# Minibinder variants against an actinomycete protein

The target is a large polyvalent protein associated domain-containing protein from Actinomycetes, and the binder is a helical minibinder of 94 residues. All structures and binding outcomes here are computed, and none is measured.

Target sequence: MPNTTPAEPHVQAVKYTVNCVPEDGFDSHVFALTVEYRGDGRWGVFRNPHCCLGTDGQWSWGYSWEGGDREPETDAEWDSYHKGREAWLNEHRFDEETALKLAKQAAPSVSVNGITASEALRRRNAAAGGGAR

Starting design: SKDERKKEFKAQFYEQLKKEPINLEGLREVAEQMKAEGFPPLIIGWVALSALQNSLFQVKLDGGDPEKIKQLQEMIKEAEAFVAEQEEKEARRQ

The predicted pose of the binder on its target:
Amino acid sequence: MPNTTPAEPHVQAVKYTVNCVPEDGFDSHVFALTVEYRGDGRWGVFRNPHCCLGTDGQWSWGYSWEGGDREPETDAEWDSYHKGREAWLNEHRFDEETALKLAKQAAPSVSVNGITASEALRRRNAAAGGGAR
Amino acid sequence: SKDERKKEFKAQFYEQLKKEPINLEGLREVAEQMKAEGFPPLIIGWVALSALQNSLFQVKLDGGDPEKIKQLQEMIKEAEAFVAEQEEKEARRQ
């Protein structure tokens, strides 16, 4: 019985980039954070290439099952894998508003090799001035 | 903790990348040690990619050798391809 109307269009934002660096800054994209949709209303806050922010304020490289890279073999092992993964996700995913807020709070302090975007720019400018001679 | 251990491995990758020429055997040895400690290939790939990106940033900042910059860019592309392959495999497990 084809009397149902088509569903309304659905729009889902999936990624934001968040940073405090002028676009003309030295390698400014390496200091950016991303806020990425992971389904079911959950978002991650990521630092390049894939460190993500936890509820404990620490950056994590992702879930690691206790069995390592070995594939689970038994139902008990698969259950352990999935339960551990879901528990880890609950600590590393946020709703959209919270994820954006956390990213905005973290972005000013992003550093690479202990060097902030401002310090990198200062070094580049000093080298360019000295190198002209 | 496992996250602290990953930071230690990132530093080890970075030390091999600082060498001239880049110590490719050392990079492989770090990756094998991570595997021996039970880290999945996807995590190893991300940690290595992070070290590569930091190395490229530093070499550019220091006004470094264009040949090394090109080499690091090629290695990043390879690491990205490896990570993408591992992401597909992980999606099948989930």

Binder helix 3 forms the middle of the interface. Its Ile43, Trp46, Val47 and Ser50 gather around target Trp61, while its Asn54 and Gln58 hydrogen-bond to target Asn113. Binder Phe57 and Leu61 cover a largely hydrophobic patch that includes target Phe26, Ile115 and Ala120. Binder helix 1 also reaches target Trp61, and helix 4 meets the target helix bearing Trp78, Tyr81 and Arg85.

Each candidate is built on, and compared with, the current lead, initially the starting design. Substitutions are always in the binder.

## 1. L61I

Binder Leu61, in helix 3, rests against target Phe26, Ile115, Ala120 and Arg123. The L61I variant is predicted to bind the target about as tightly as the current lead, which stays in place. Isoleucine keeps only target Ala120 and Arg123, suggesting that the rest of leucine's reach is dispensable.

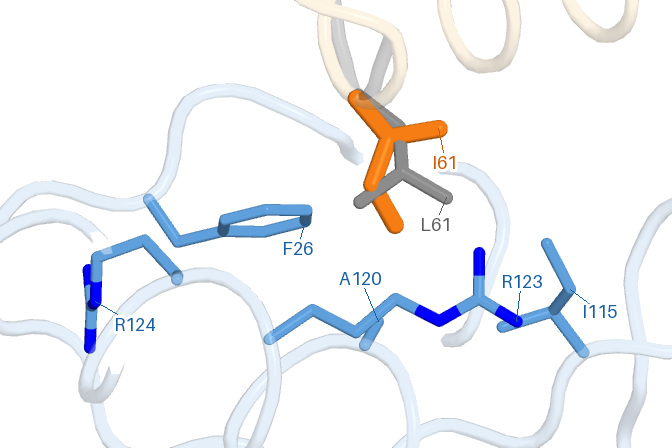
L61I, with the old side chain in gray, the new one in orange, and target Phe26, Ile115, Ala120, Arg123 and Arg124 in blue. Throughout, dashed lines are the polar contacts of just the one model drawn; some don't hold up in repeat predictions, and the text doesn't count them.

## 2. K6W/N54V

Binder Lys6, in helix 1, touches target Trp61 and hydrogen-bonds to target Ser64. Binder Asn54 lies against target Val112 and Asn113, hydrogen-bonding to the latter. Relative to the current lead, K6W/N54V makes the predicted interaction weaker and is set aside.

Tryptophan meets target Pro49 and Trp61, and valine keeps asparagine's neighbors, but both positions lose their hydrogen bonds. Either loss could be responsible.

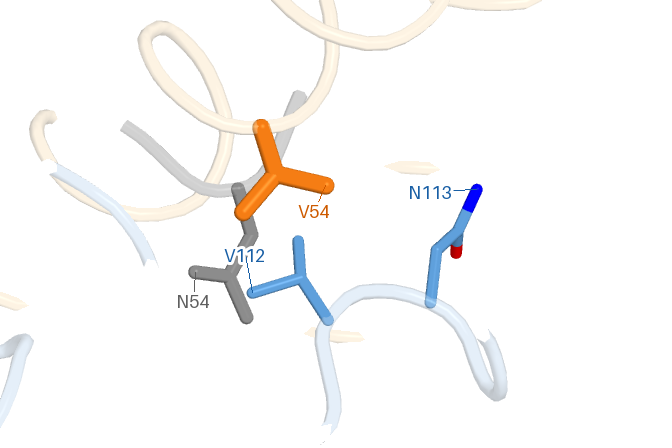
N54V beside target Val112 and Asn113.

## 3. W46I/L61V

In helix 3, binder Trp46 contacts target His50 and Trp61, and binder Leu61 covers the hydrophobic patch. With W46I/L61V, predicted affinity falls, so the lead is unchanged. Isoleucine retains tryptophan's partners, while valine loses target Ile115. The smaller side chains probably bury less surface, though their effects cannot be separated.

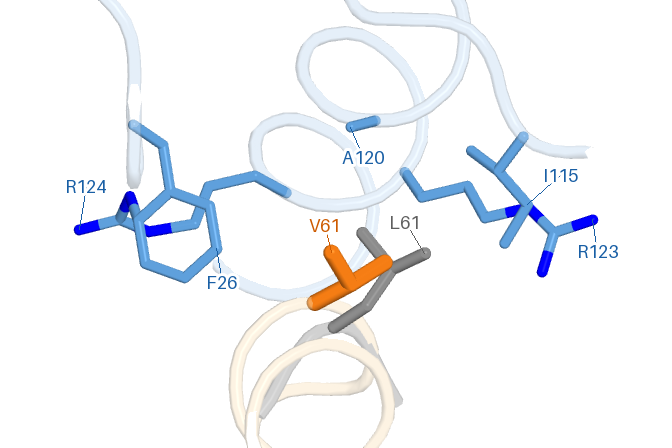
L61V among target Phe26, Ile115, Ala120 and Arg123.

## 4. K35R/V47W

Binder Lys35, in helix 2, has no lasting target contact, and binder Val47 sits against target Trp61. After K35R/V47W, the binder is expected to hold the target more loosely than the current lead does, and the pair is dropped.

Arginine gains a salt bridge to target Asp69, and tryptophan still meets target Trp61. However, binder Asn54 loses a hydrogen bond to target Asn113. The added bulk may displace helix 3.

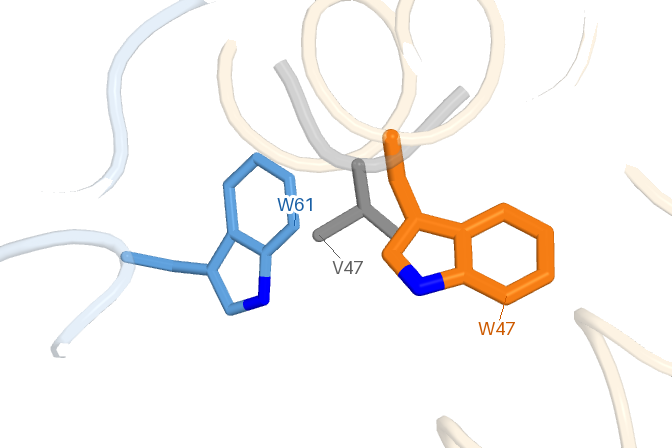
V47W next to target Trp61.

## 5. Y14V/L61K

Binder Tyr14, in helix 1, hydrogen-bonds to target Asn113, and binder Leu61 lies beside target Ala120 and Arg123. The computed affinity of Y14V/L61K comes out far behind that of the current lead, which stands.

No reliable bound arrangement emerges, so contacts cannot explain the result. Valine lacks tyrosine's hydroxyl, and lysine would bring positive charge near target Arg123. Both are plausible costs.

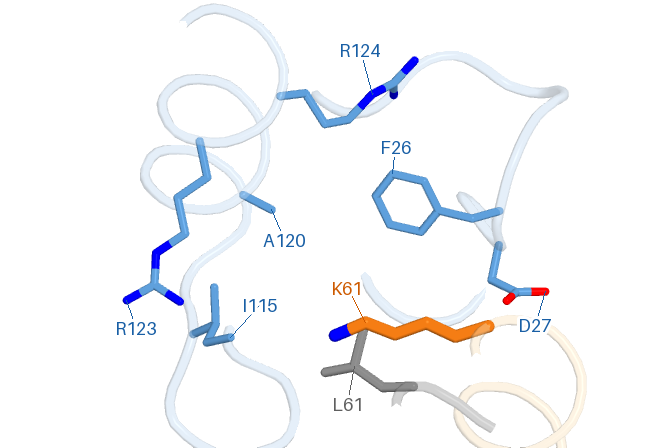
L61K with target Phe26, Asp27, Ile115, Ala120 and Arg123.

## 6. Q58R

Binder Gln58, in helix 3, hydrogen-bonds to target Asn113. The modelled complex with Q58R is less tight than that with the current lead, and the substitution is not kept. Arginine gives up the bond, leans on target Ile115 and approaches target Arg123. The missing bond and charge repulsion may both contribute.

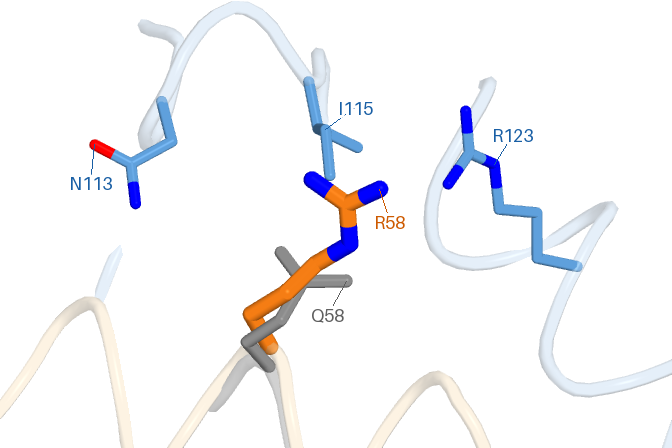
Q58R near target Asn113, Ile115 and Arg123.

## 7. Q94R

The binder's C-terminal Gln94 touches and hydrogen-bonds to target Arg85. Relative to the current lead, Q94R makes the predicted interaction neither stronger nor weaker, so the lead stays. Arginine instead forms a salt bridge with target Asp75 and lies against target Trp78, apparently an even trade.

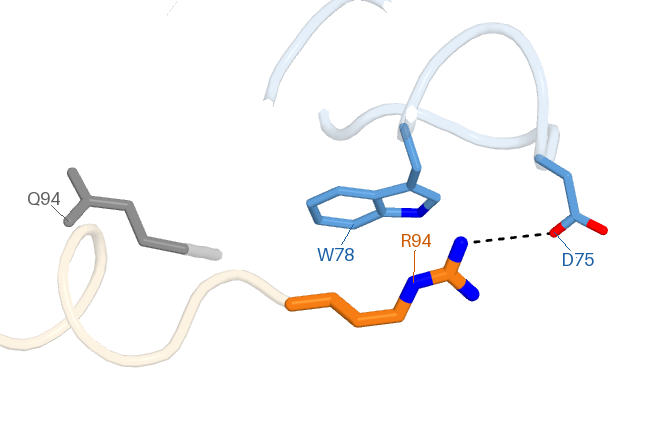
Q94R with target Asp75 and Trp78, the old binder overlaid on the new pose.

## 8. Q58A

This candidate shortens binder Gln58, a hydrogen-bond partner of target Asn113. With Q58A, computed affinity falls, and glutamine is retained. Alanine only grazes target Asn113, and binder Leu61 loses target Ala120. Alanine and arginine both forfeit the hydrogen bond, making that a likely shared cause.

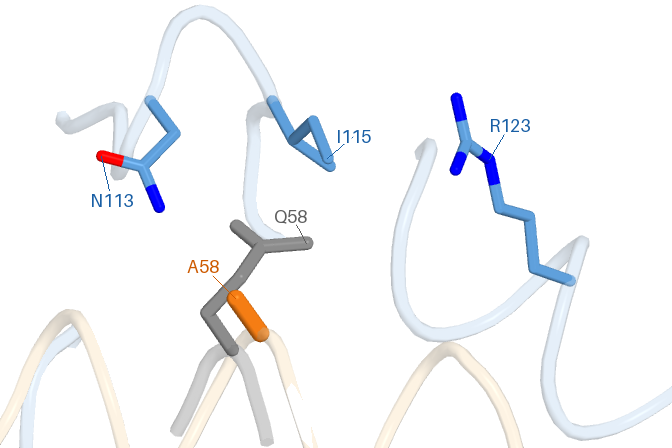
Q58A with target Asn113, Ile115 and Arg123.

## 9. K7N

Binder Lys7, in helix 1, makes no persistent contact with the target. After K7N, the binder is predicted to hold on more tightly than the current lead does, and this variant becomes the lead.

Asparagine hydrogen-bonds to target Trp61, while binder Leu61 slips off target Phe26. The short amide probably suits this spot because it places a polar group more precisely than a long, flexible lysine.

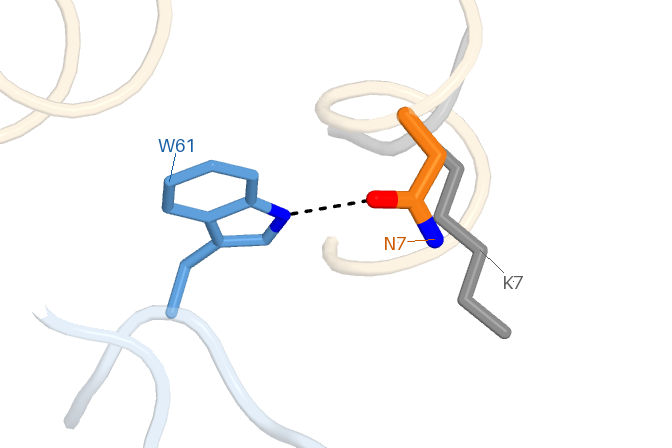
K7N beside target Trp61.

## 10. Q53E

In the lead carrying K7N, binder Gln53 of helix 3 only brushes target Val30, Asn48 and Pro49. The predicted affinity of Q53E comes out even with the current lead, and it is not carried forward. Glutamate hydrogen-bonds to target His29, but the cost of stripping water from its charge may cancel the gain.

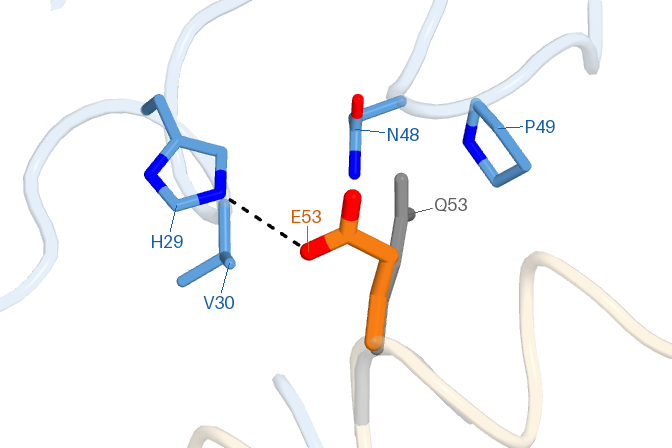
Q53E among target His29, Val30, Asn48 and Pro49.

## 11. V47A

Binder Val47 belongs to the helix 3 cluster around target Trp61. The modelled complex with V47A is about as tight as that with the current lead, which is kept. Alanine still reaches target Trp61, although binder Asp3 loses target Ser60. A small side chain seems sufficient here.

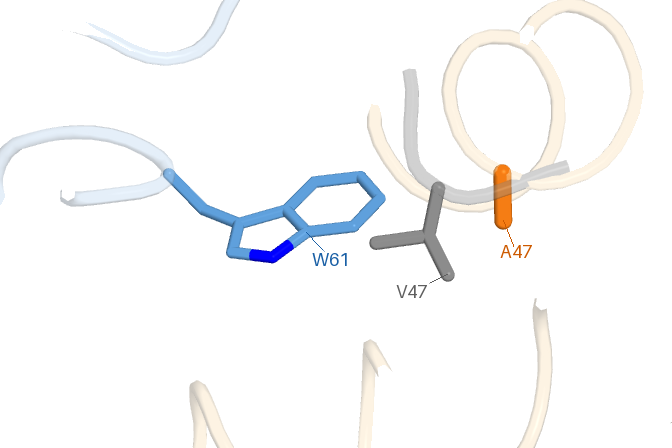
V47A next to target Trp61.

## 12. N54F/L61D

Binder Asn54 touches target Val112 and makes a backbone hydrogen bond with target Asn113. Binder Leu61 contacts target Ala120 and Arg123. Relative to the current lead, N54F/L61D weakens the computed interaction and is discarded.

Phenylalanine keeps target Val112 but loses the bond, while aspartate exchanges leucine's packing for a salt bridge to target Arg123. That ion pair apparently cannot repay the combined losses.

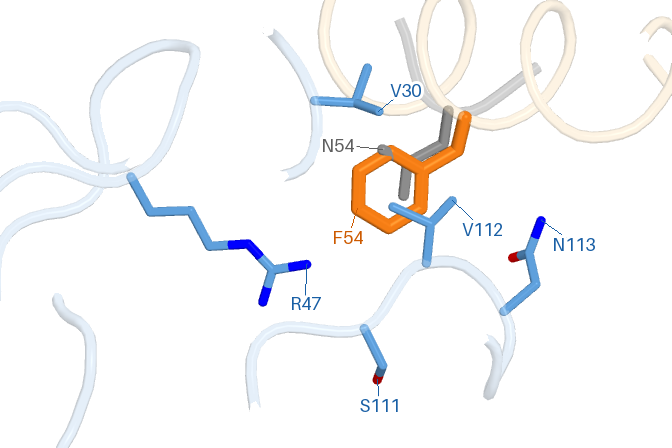
N54F with target Val30, Arg47, Ser111, Val112 and Asn113.

## 13. P40K/R93S

Binder Pro40, in the loop before helix 3, touches target Asp69, and binder Arg93, in helix 4, rests on target Tyr81. With P40K/R93S, predicted affinity stays about where it was, and the lead is unchanged.

Lysine maintains the loop contact, serine has no stable partner, and binder Glu90 loses its hydrogen bond to target Tyr81. These helix 4 contacts may matter little, or gains elsewhere may compensate.

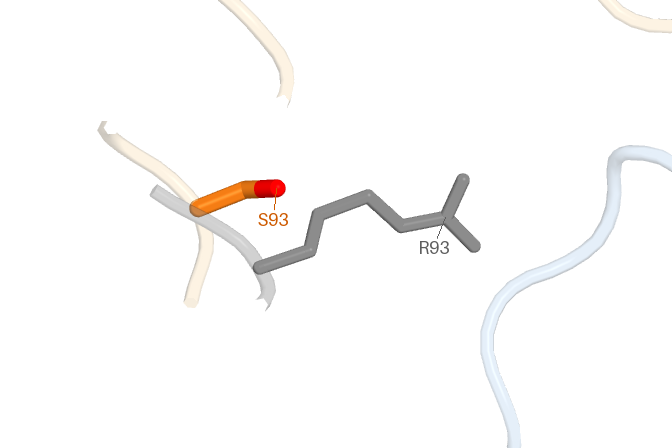
R93S with the old binder overlaid on the new pose and no target residue near enough to draw.

## 14. F57L/L61I

Binder Phe57 nestles among target Phe26, Val30, Phe31, Val112, Ile115 and Ala120. One turn along, binder Leu61 meets target Ala120 and Arg123. After F57L/L61I, the binder is expected to hold on more loosely than the current lead, so neither substitution is kept.

Leucine at 57 no longer reaches target Ile115 or Ala120, while isoleucine at 61 adds target Phe26. Since L61I alone is neutral in the starting design, loss of the aromatic ring is the likelier cause.

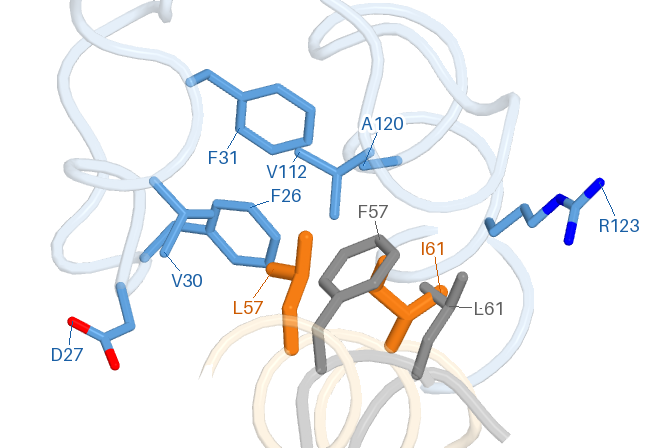
F57L/L61I among target Phe26, Val30, Phe31, Val112, Ala120 and Arg123.

## 15. Q58Y/E90W

Binder Gln58 hydrogen-bonds to target Asn113, and binder Glu90, in helix 4, to target Tyr81. Set against the current lead, the predicted affinity of Q58Y/E90W comes out far behind, and the pair is dropped.

Tyrosine hydrogen-bonds to the backbone of target Val112 and Asn113. Tryptophan contacts target Glu71 and Tyr81, bonding to the latter. Binder Lys10, Tyr14 and Pro41 lose packing, hinting at a shifted fit, but the contacts do not explain so large a decline.

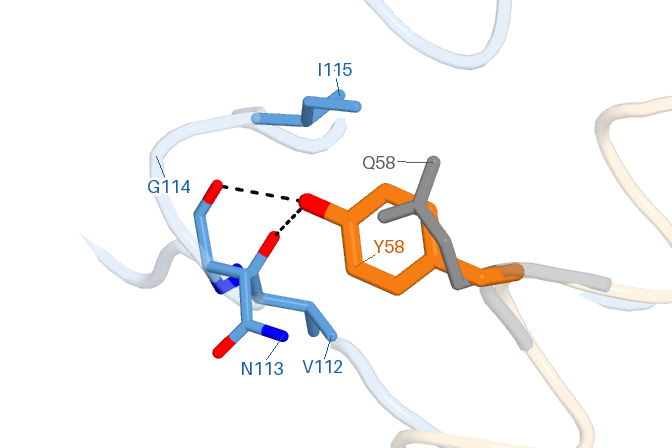
Q58Y beside target Val112, Asn113, Gly114 and Ile115.

## 16. K6A/P41S

Binder Lys6 touches target Trp61 and hydrogen-bonds to target Ser64. Binder Pro41, at the start of helix 3, rests against target Asp69. The K6A/P41S variant is predicted to bind more tightly than the current lead and replaces it.

Alanine keeps target Trp61, and serine hydrogen-bonds to target Asp69 through both backbone and side chain. Binder Ile43 gains contact with target Trp61, Gly62 and Ser64. Serine supplies donors that proline lacks, and alanine may let the target loop settle closer, but neither substitution is tested alone.

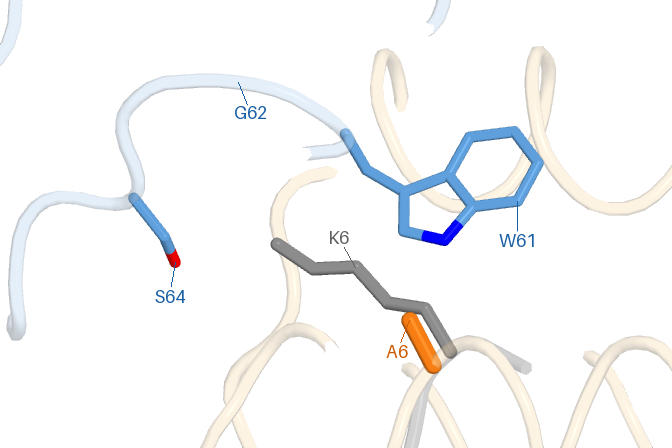
K6A with target Trp61, Gly62 and Ser64.

## The final design

The best design overall carries K6A/K7N/P41S. It is predicted to bind far better than the start, and its interface is modelled with confidence.

Final sequence: SKDERANEFKAQFYEQLKKEPINLEGLREVAEQMKAEGFPSLIIGWVALSALQNSLFQVKLDGGDPEKIKQLQEMIKEAEAFVAEQEEKEARRQ

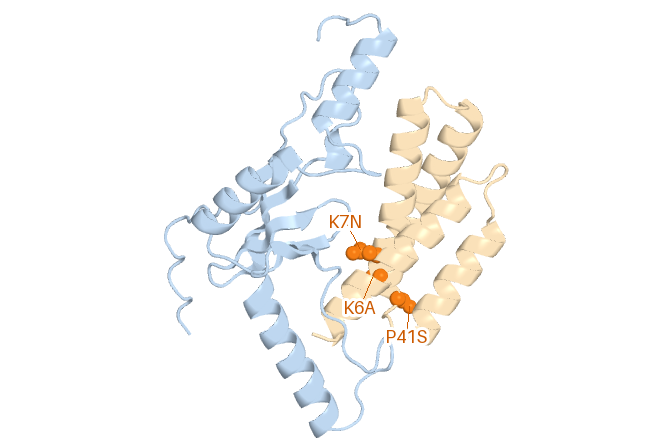
The whole final complex, with the target pale blue, the binder pale orange and the K6A/K7N/P41S side chains as orange spheres.

## What this target wants from a binder

The predictions favor a hydrophobic helix face edged with short polar side chains. Around target Trp61, they favor asparagine at binder position 7 beside the packing of binder Ile43 and Trp46, with valine or alanine sufficient at 47. Binder Ala6 and Ser41 are favored as a pair, with serine donating hydrogen bonds to target Asp69.

Target Asn113 appears best served by polar partners: binder Gln58 most clearly, and probably binder Tyr14 and Asn54. The neighboring hydrophobic patch appears to prefer phenylalanine at binder position 57 and leucine or isoleucine at 61. Binder positions 40, 53, 93 and 94 tolerate the substitutions tried.

The predictions argue against giving up the hydrogen bond of binder Gln58. On the weaker evidence of paired substitutions, they also discourage shrinking binder positions 46 or 57, charging 61, or placing large aromatics at 6, 47, 54, 58 or 90. An added salt bridge or a broader contact does not by itself ensure higher predicted affinity.